A tryptophan lying among aromatic and aliphatic neighbours on a set of β-strands is the landmark of this site on mRNA-decapping enzyme subunit 1 from Schizosaccharomyces pombe. The binder is a nanobody.

Target sequence: MEDENILRNAVNLQVLKFHYPEIESIIDIASHVAVYQFDVGSQKWLKTSIEGTFFLVKDQRARVGYVILNRNSPENLYLFINHPSNVHLVDRYLIHRTENQHVVGLWMFDPNDMSRIFNIVKESLLR

Starting nanobody: QVQLQESGGGLVQPGGSLRLSCAASGFTFSKSLMSWVRQAPGEGREWVSSIMAIFDITYYADSVKGRFTIARDNVKNTLYLLMDSLKSDDTAVYYCARRRFTPHSTYVSWGQGTQVTVSS

The predicted pose of the binder on its target:
Amino acid sequence: MEDENILRNAVNLQVLKFHYPEIESIIDIASHVAVYQFDVGSQKWLKTSIEGTFFLVKDQRARVGYVILNRNSPENLYLFINHPSNVHLVDRYLIHRTENQHVVGLWMFDPNDMSRIFNIVKESLLR
Amino acid sequence: QVQLQESGGGLVQPGGSLRLSCAASGFTFSKSLMSWVRQAPGEGREWVSSIMAIFDITYYADSVKGRFTIARDNVKNTLYLLMDSLKSDDTAVYYCARRRFTPHSTYVSWGQGTQVTVSS
């Protein structure tokens, strides 16, 4: 069990570093996340094509962010969370205001992942 | 239960100003998208402005940018629309609307509307 988790973490980190060499470590994982973006023009949420495994990460500069390895195409998502006030729980969603001032909604298919990831993000940013 | 009550409409000359209010109750204001939507006679509803309370971000339709200001008072649980430089094209019934700020929220609460008439 612990040996399998260590190997899985090492493989995951190797994959992440292949795409994003600056990533230093994985803080936590959510197995399945879909991404929505709020569209200002239509005043509606639009489902993006980004859906896959979610990795909460820290880079070499100690910045907290997340990567979603997209199951639908080679286009992955890597976003930073710069301040605790930029992420909130609203119903079944993690709502995140990005660096580019976009607003995304994260649907974590396992609701236990939602609560756990939210708490860890808050803790990671307070250090 | 969600309740929305608009007020402050009236007759005003072109170039004039009005302040609309929307008294709100029955929901968490901070986790809502609050909007002003207007409907002129014989037309569909047109989005005017929104405030995303959770991040305090405001949005405006191009037709009202620079003339209208959306604001809120969390203590009074009231949404405002400050309208300056009014034009005849702004004549409409103005509705306050609310929904939770999430992708799968299908419920929208509407007020009864308040009439704004811009005429000489």

Residues are numbered sequentially along each chain, not by an antibody scheme. Every structure and outcome here is a computed prediction, untested by experiment.

At the start, the binder's CDR3 lies over that tryptophan, Trp45, and the target's Tyr36 and Tyr93, while CDR2 reaches from target Phe38 to His88 and Arg97. Each candidate is made from the best design so far, the template, and is judged against it. Changes carry forward only when a candidate becomes the template.

Changing phenylalanine 55 to glutamine in CDR2 is predicted to be very harmful. The ring rests against the target's Asn86, His88, Ile95, Arg97 and Val103, and with glutamine the nanobody can no longer be placed reliably. A flexible polar amide is probably a poor substitute on this partly hydrophobic patch.

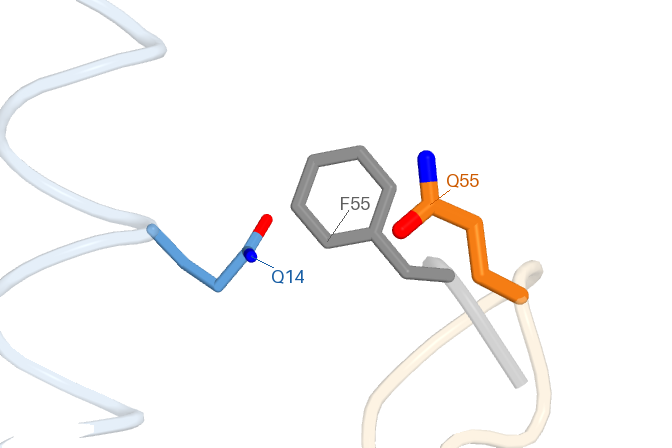
Phenylalanine 55 to glutamine, with the old binder laid onto the new pose, the old side chain in gray, the new in orange and target Gln14 in blue. These views use one predicted model apiece and draw its polar contacts as dashes; a bond that most other predictions lack is treated as absent in the text.

In CDR3, threonine 102 to arginine is predicted to be harmless, with no real gain. Arginine keeps the backbone hydrogen bond to target Trp45 and the packing against Val90, Asp91 and Tyr93, and adds a salt bridge to Asp91. That aspartate already pairs with binder Arg100 in the template, so another positive charge may have little to offer.

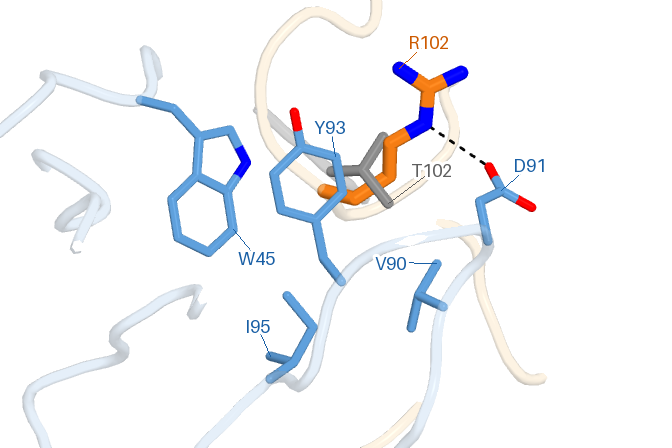
Threonine 102 to arginine, with target Trp45, Val90, Asp91 and Tyr93.

The next candidate combines tyrosine 59 to valine in CDR2 with arginine 100 to tryptophan in CDR3, and is predicted to be harmful. Valine still touches target Val40 but falls short of Phe38, while tryptophan gives up the Asp91 salt bridge to lean on Val90. Either loss could be responsible.

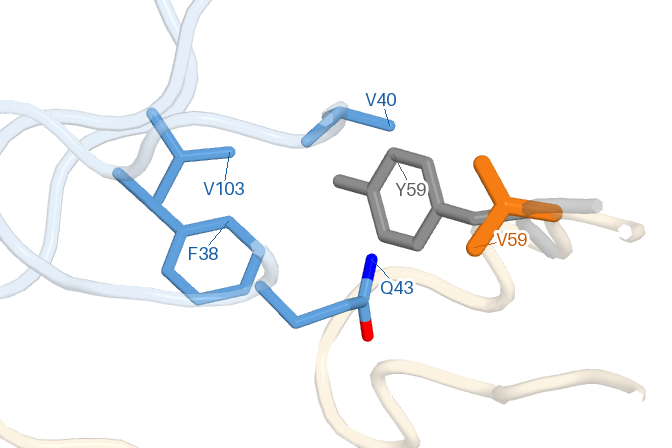
Tyrosine 59 to valine, with target Phe38, Val40, Gln43 and Val103.

Taking tyrosine 59 to tryptophan is predicted to be harmless, leaving the design about level. The indole covers target Phe38 and Val40 as the phenol does, but the binder's Leu33 and Met52 lose touch with Phe38, which may cancel any benefit of a larger ring.

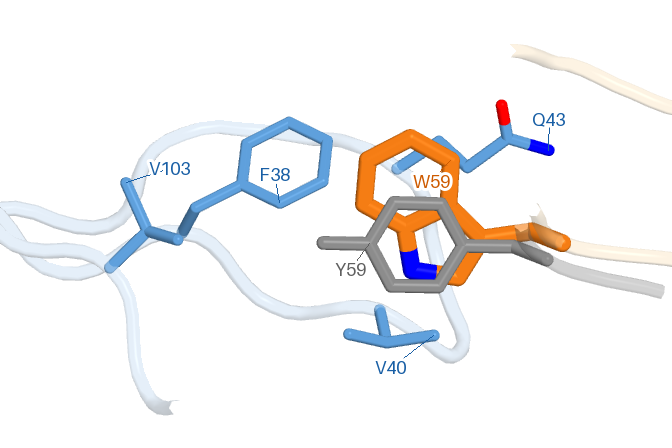
Tyrosine 59 to tryptophan beside target Phe38 and Val40.

For threonine 102 to phenylalanine, the predicted effect is neutral. The backbone hydrogen bond to target Trp45 goes, as do the contacts with Val90 and Asp91, and the ring settles among Tyr36, Trp45, Tyr93, Ile95 and Gly105. The new aromatic packing seems to pay for what is lost.

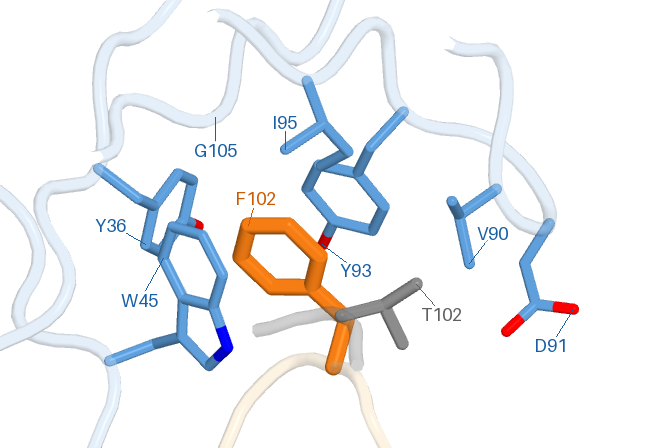
Threonine 102 to phenylalanine among target Tyr36, Trp45, Tyr93 and Ile95.

Together, arginine 100 to lysine and proline 103 to lysine, both in CDR3, are predicted to be strongly harmful. Lys100 only grazes target Asp91, without the salt bridge. Proline sits against the target's Tyr36, Trp45 and Tyr93, whereas Lys103 keeps Tyr36 and makes a backbone hydrogen bond to Tyr93 but leaves Trp45. A long, charged chain plausibly suits these rings less than a compact proline, though the two changes cannot be separated.

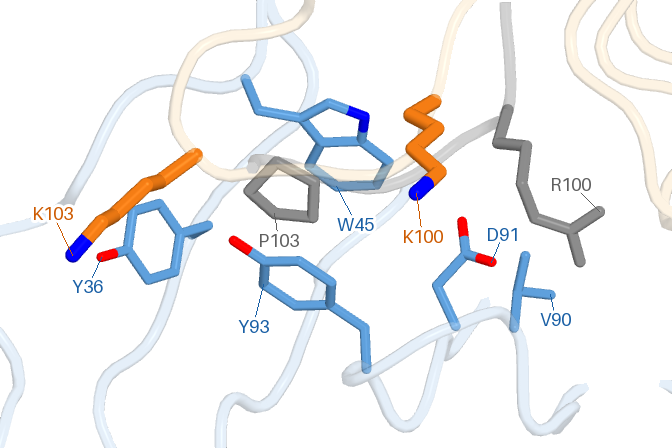
Arginine 100 to lysine and proline 103 to lysine, with target Tyr36, Trp45, Asp91 and Tyr93.

Pairing phenylalanine 55 to asparagine with phenylalanine 101 to methionine is predicted to be very harmful. In the template, Phe101 of CDR3 touches target Phe38, Trp45, Ile95 and Val103, sharing the last two with binder Phe55. With both rings gone, no dependable pose emerges, so there are no new contacts to interpret. The rings may form a joint hydrophobic core, although replacing Phe55 alone has already been enough to unsettle the pose.

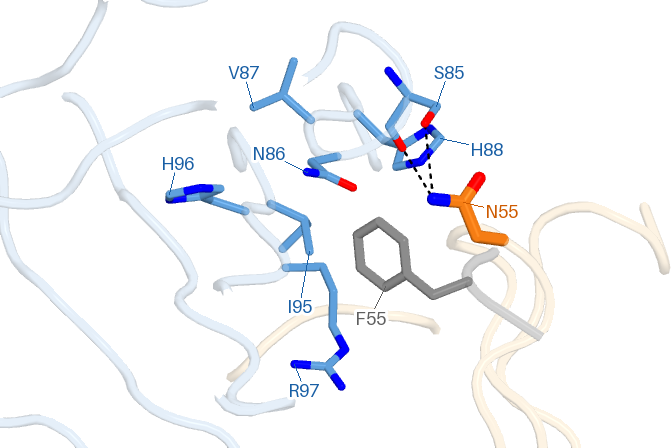
Phenylalanine 55 to asparagine, with target Asn86, His88, Ile95 and Arg97.

A candidate carrying phenylalanine 101 to leucine and proline 103 to isoleucine is predicted to be harmful. Isoleucine keeps proline's aromatic partners, but leucine holds only target Trp45, letting go of Phe38, Ile95 and Val103. This suggests that leucine is too small for the space, although losing proline's rigidity could also matter.

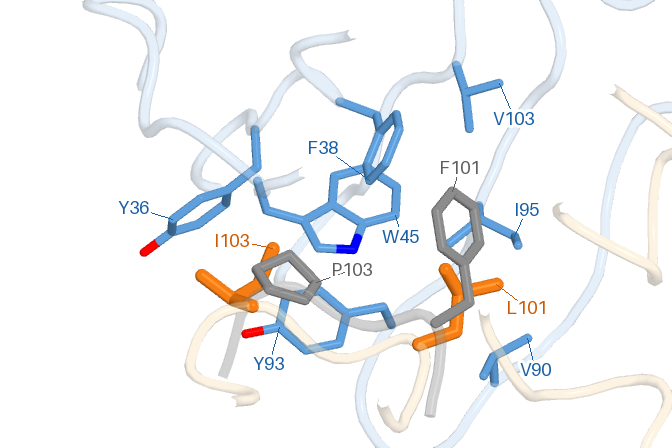
Phenylalanine 101 to leucine and proline 103 to isoleucine, with target Tyr36, Phe38, Trp45, Tyr93 and Ile95.

Changing threonine 102 to leucine along with proline 103 to phenylalanine is predicted to be severely harmful. Leucine shifts from target Val90 and Asp91 toward Ile95, and touches Trp45 without the backbone hydrogen bond. The new ring at 103 leaves Trp45 for target Trp107. Since phenylalanine at 102 makes a similar shift harmlessly, suspicion falls on position 103, without proof.

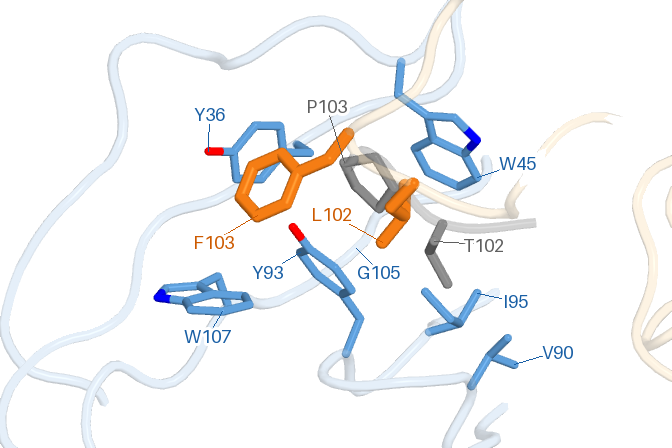
Threonine 102 to leucine and proline 103 to phenylalanine, with target Tyr36, Trp45, Tyr93, Ile95 and Trp107.

Further along CDR3, histidine 104 to isoleucine is predicted to be harmless but no improvement. Histidine lies against target Tyr36 and Tyr93 and hydrogen bonds to both, while isoleucine merely touches Tyr93. Those bonds appear to be worth little, perhaps because water can satisfy the tyrosine hydroxyls equally well.

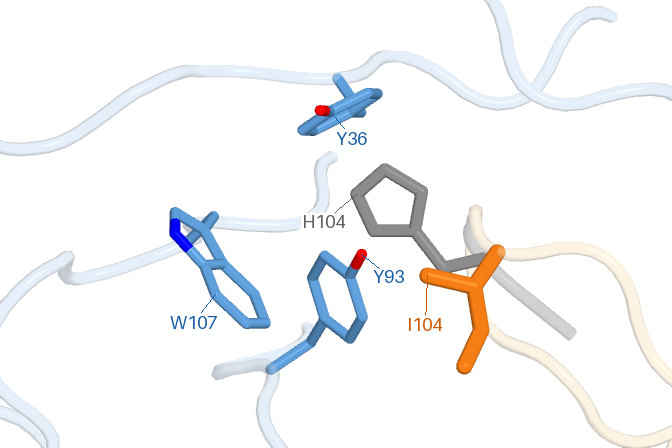
Histidine 104 to isoleucine, with target Tyr36, Tyr93 and Trp107.

Back in CDR2, tyrosine 59 to asparagine is predicted to be harmful, though with some doubt. Asparagine stays on target Val40 and gains a hydrogen bond to its backbone, but loses Phe38. Valine loses the same contact, hinting that it takes an aromatic side chain to span both residues.

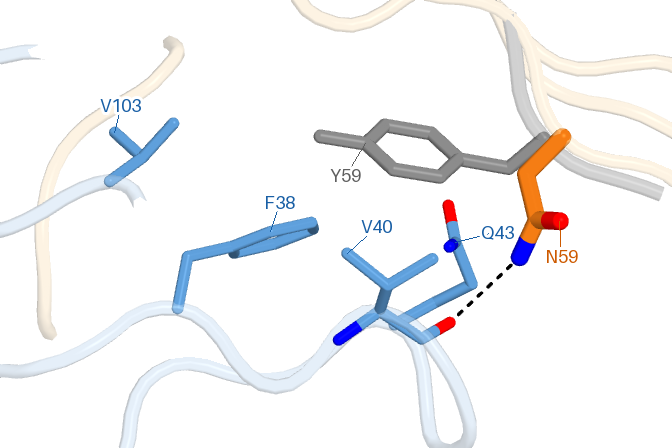
Tyrosine 59 to asparagine beside target Phe38 and Val40.

Changing histidine 104 to aspartate is predicted to be helpful, and this candidate becomes the template. Like isoleucine, aspartate gives up the hydrogen bonds and keeps only the packing against target Tyr93, so the contacts do not explain the gain. Its charge or an effect on the loop's shape might be involved.

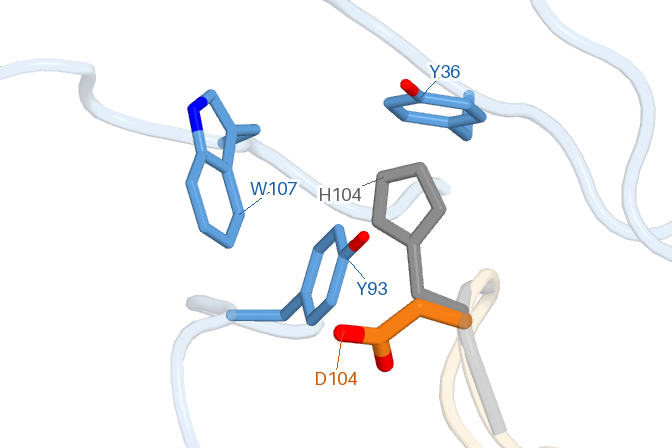
Histidine 104 to aspartate, with target Tyr36, Tyr93 and Trp107.

With Asp104 in place, the CDR2 changes methionine 52 to valine and tyrosine 59 to tryptophan are together predicted to be helpful, and both enter the template. Methionine touches target Phe38 and Val103, whereas valine has no lasting contact with the target. Tryptophan keeps Phe38 and Val40, reaches Gln43 and hydrogen bonds to the Val40 backbone. Tryptophan alone is neutral on the earlier template, so the smaller residue at 52 may give it room to settle, but valine is never tried separately.

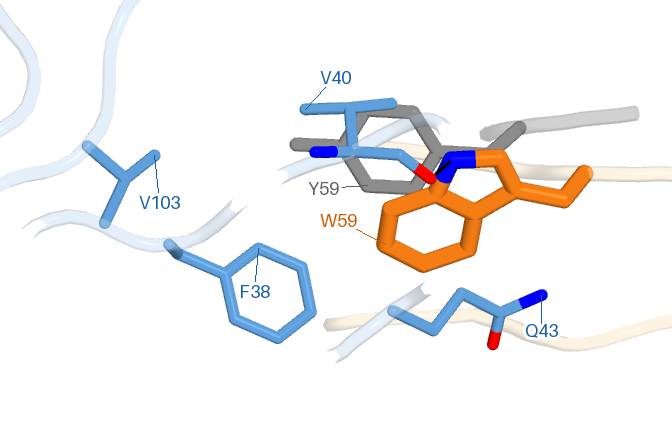
Tyrosine 59 to tryptophan, with target Phe38, Val40, Gln43 and Val103.

Returning tryptophan 59 to tyrosine while changing threonine 102 to proline is predicted to be very harmful. Tyrosine keeps the packing but not the bond to the backbone of target Val40. Proline, which has no amide hydrogen, loses the backbone bond to Trp45 and moves off Val90 and Asp91. Nearby, binder Arg100 loses its salt bridge and Phe101 parts from target Phe38. Proline may be distorting the loop, though the reversal at 59 could share the blame.

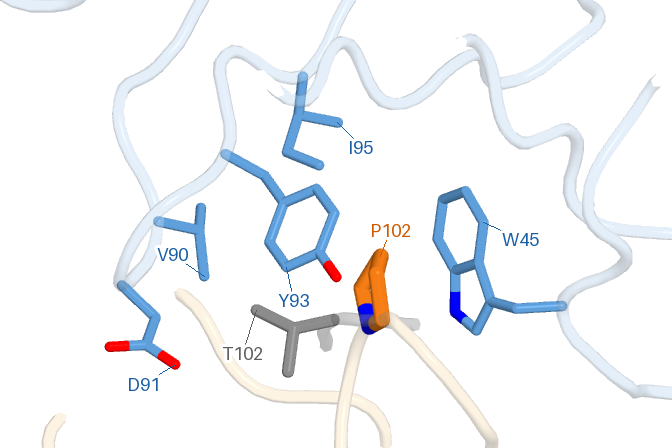
Threonine 102 to proline, with target Trp45, Val90, Asp91, Tyr93 and Ile95.

In CDR1, lysine 31 to glutamate is predicted to be slightly helpful, and it joins the template. Glutamate stays against target Val90 but drops lysine's hydrogen bond to the Leu89 backbone. No new contact accounts for the small gain.

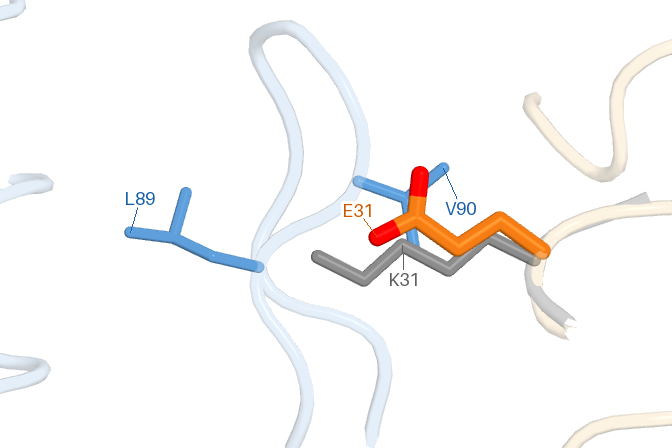
Lysine 31 to glutamate beside target Leu89 and Val90.

Also in CDR1, leucine 33 to phenylalanine is predicted to be harmful. Either side chain only brushes target Gln43, and the losses appear elsewhere: binder Glu31 leaves target Val90, binder Phe55 leaves Asn86, and binder Thr102 loses its backbone bond to Trp45. The bulkier ring presumably nudges the surrounding loops out of position.

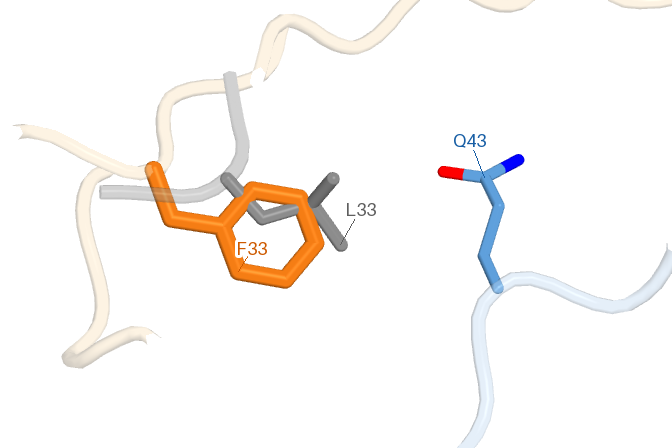
Leucine 33 to phenylalanine beside target Gln43.

The best design carries lysine 31 to glutamate, methionine 52 to valine, tyrosine 59 to tryptophan and histidine 104 to aspartate. It is predicted to be far better than the start, and its interface is modelled with confidence.

Final nanobody: QVQLQESGGGLVQPGGSLRLSCAASGFTFSESLMSWVRQAPGEGREWVSSIVAIFDITWYADSVKGRFTIARDNVKNTLYLLMDSLKSDDTAVYYCARRRFTPDSTYVSWGQGTQVTVSS

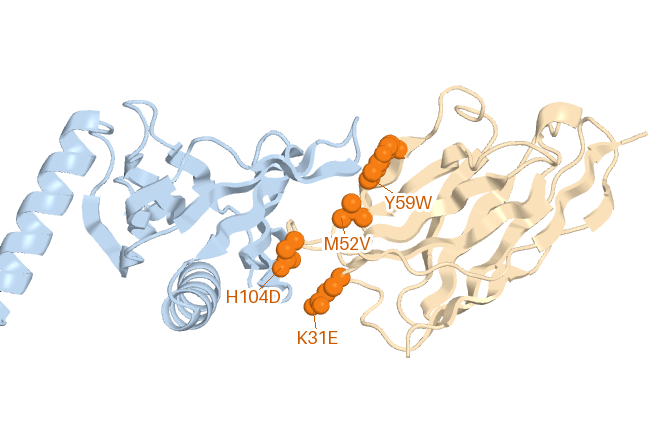
The whole final complex, with the target in pale blue, the binder in pale orange and the side chains that differ from the start as orange spheres.

Against this target, the predictions favor an aromatic core, with the binder's Phe55 and Phe101 sharing target Ile95 and Val103, and a compact Pro103 against target Tyr36, Trp45 and Tyr93. Every candidate that replaces one of these fares worse, although 101 and 103 are changed only in pairs. Binder position 59 prefers a ring spanning target Phe38 and Val40, with tryptophan doing best in the company of valine at 52. Arg100 seems worth keeping opposite target Asp91.

Elsewhere on the binder, the predictions favor aspartate at 104 and, slightly, glutamate at 31, even though each costs hydrogen bonding. Position 102 accepts threonine, arginine or phenylalanine. They argue against polar amides at 55 and extra bulk at 33 and, less directly, against small residues at 59, non-aromatic ones at 101, proline at 102 and large side chains at 103.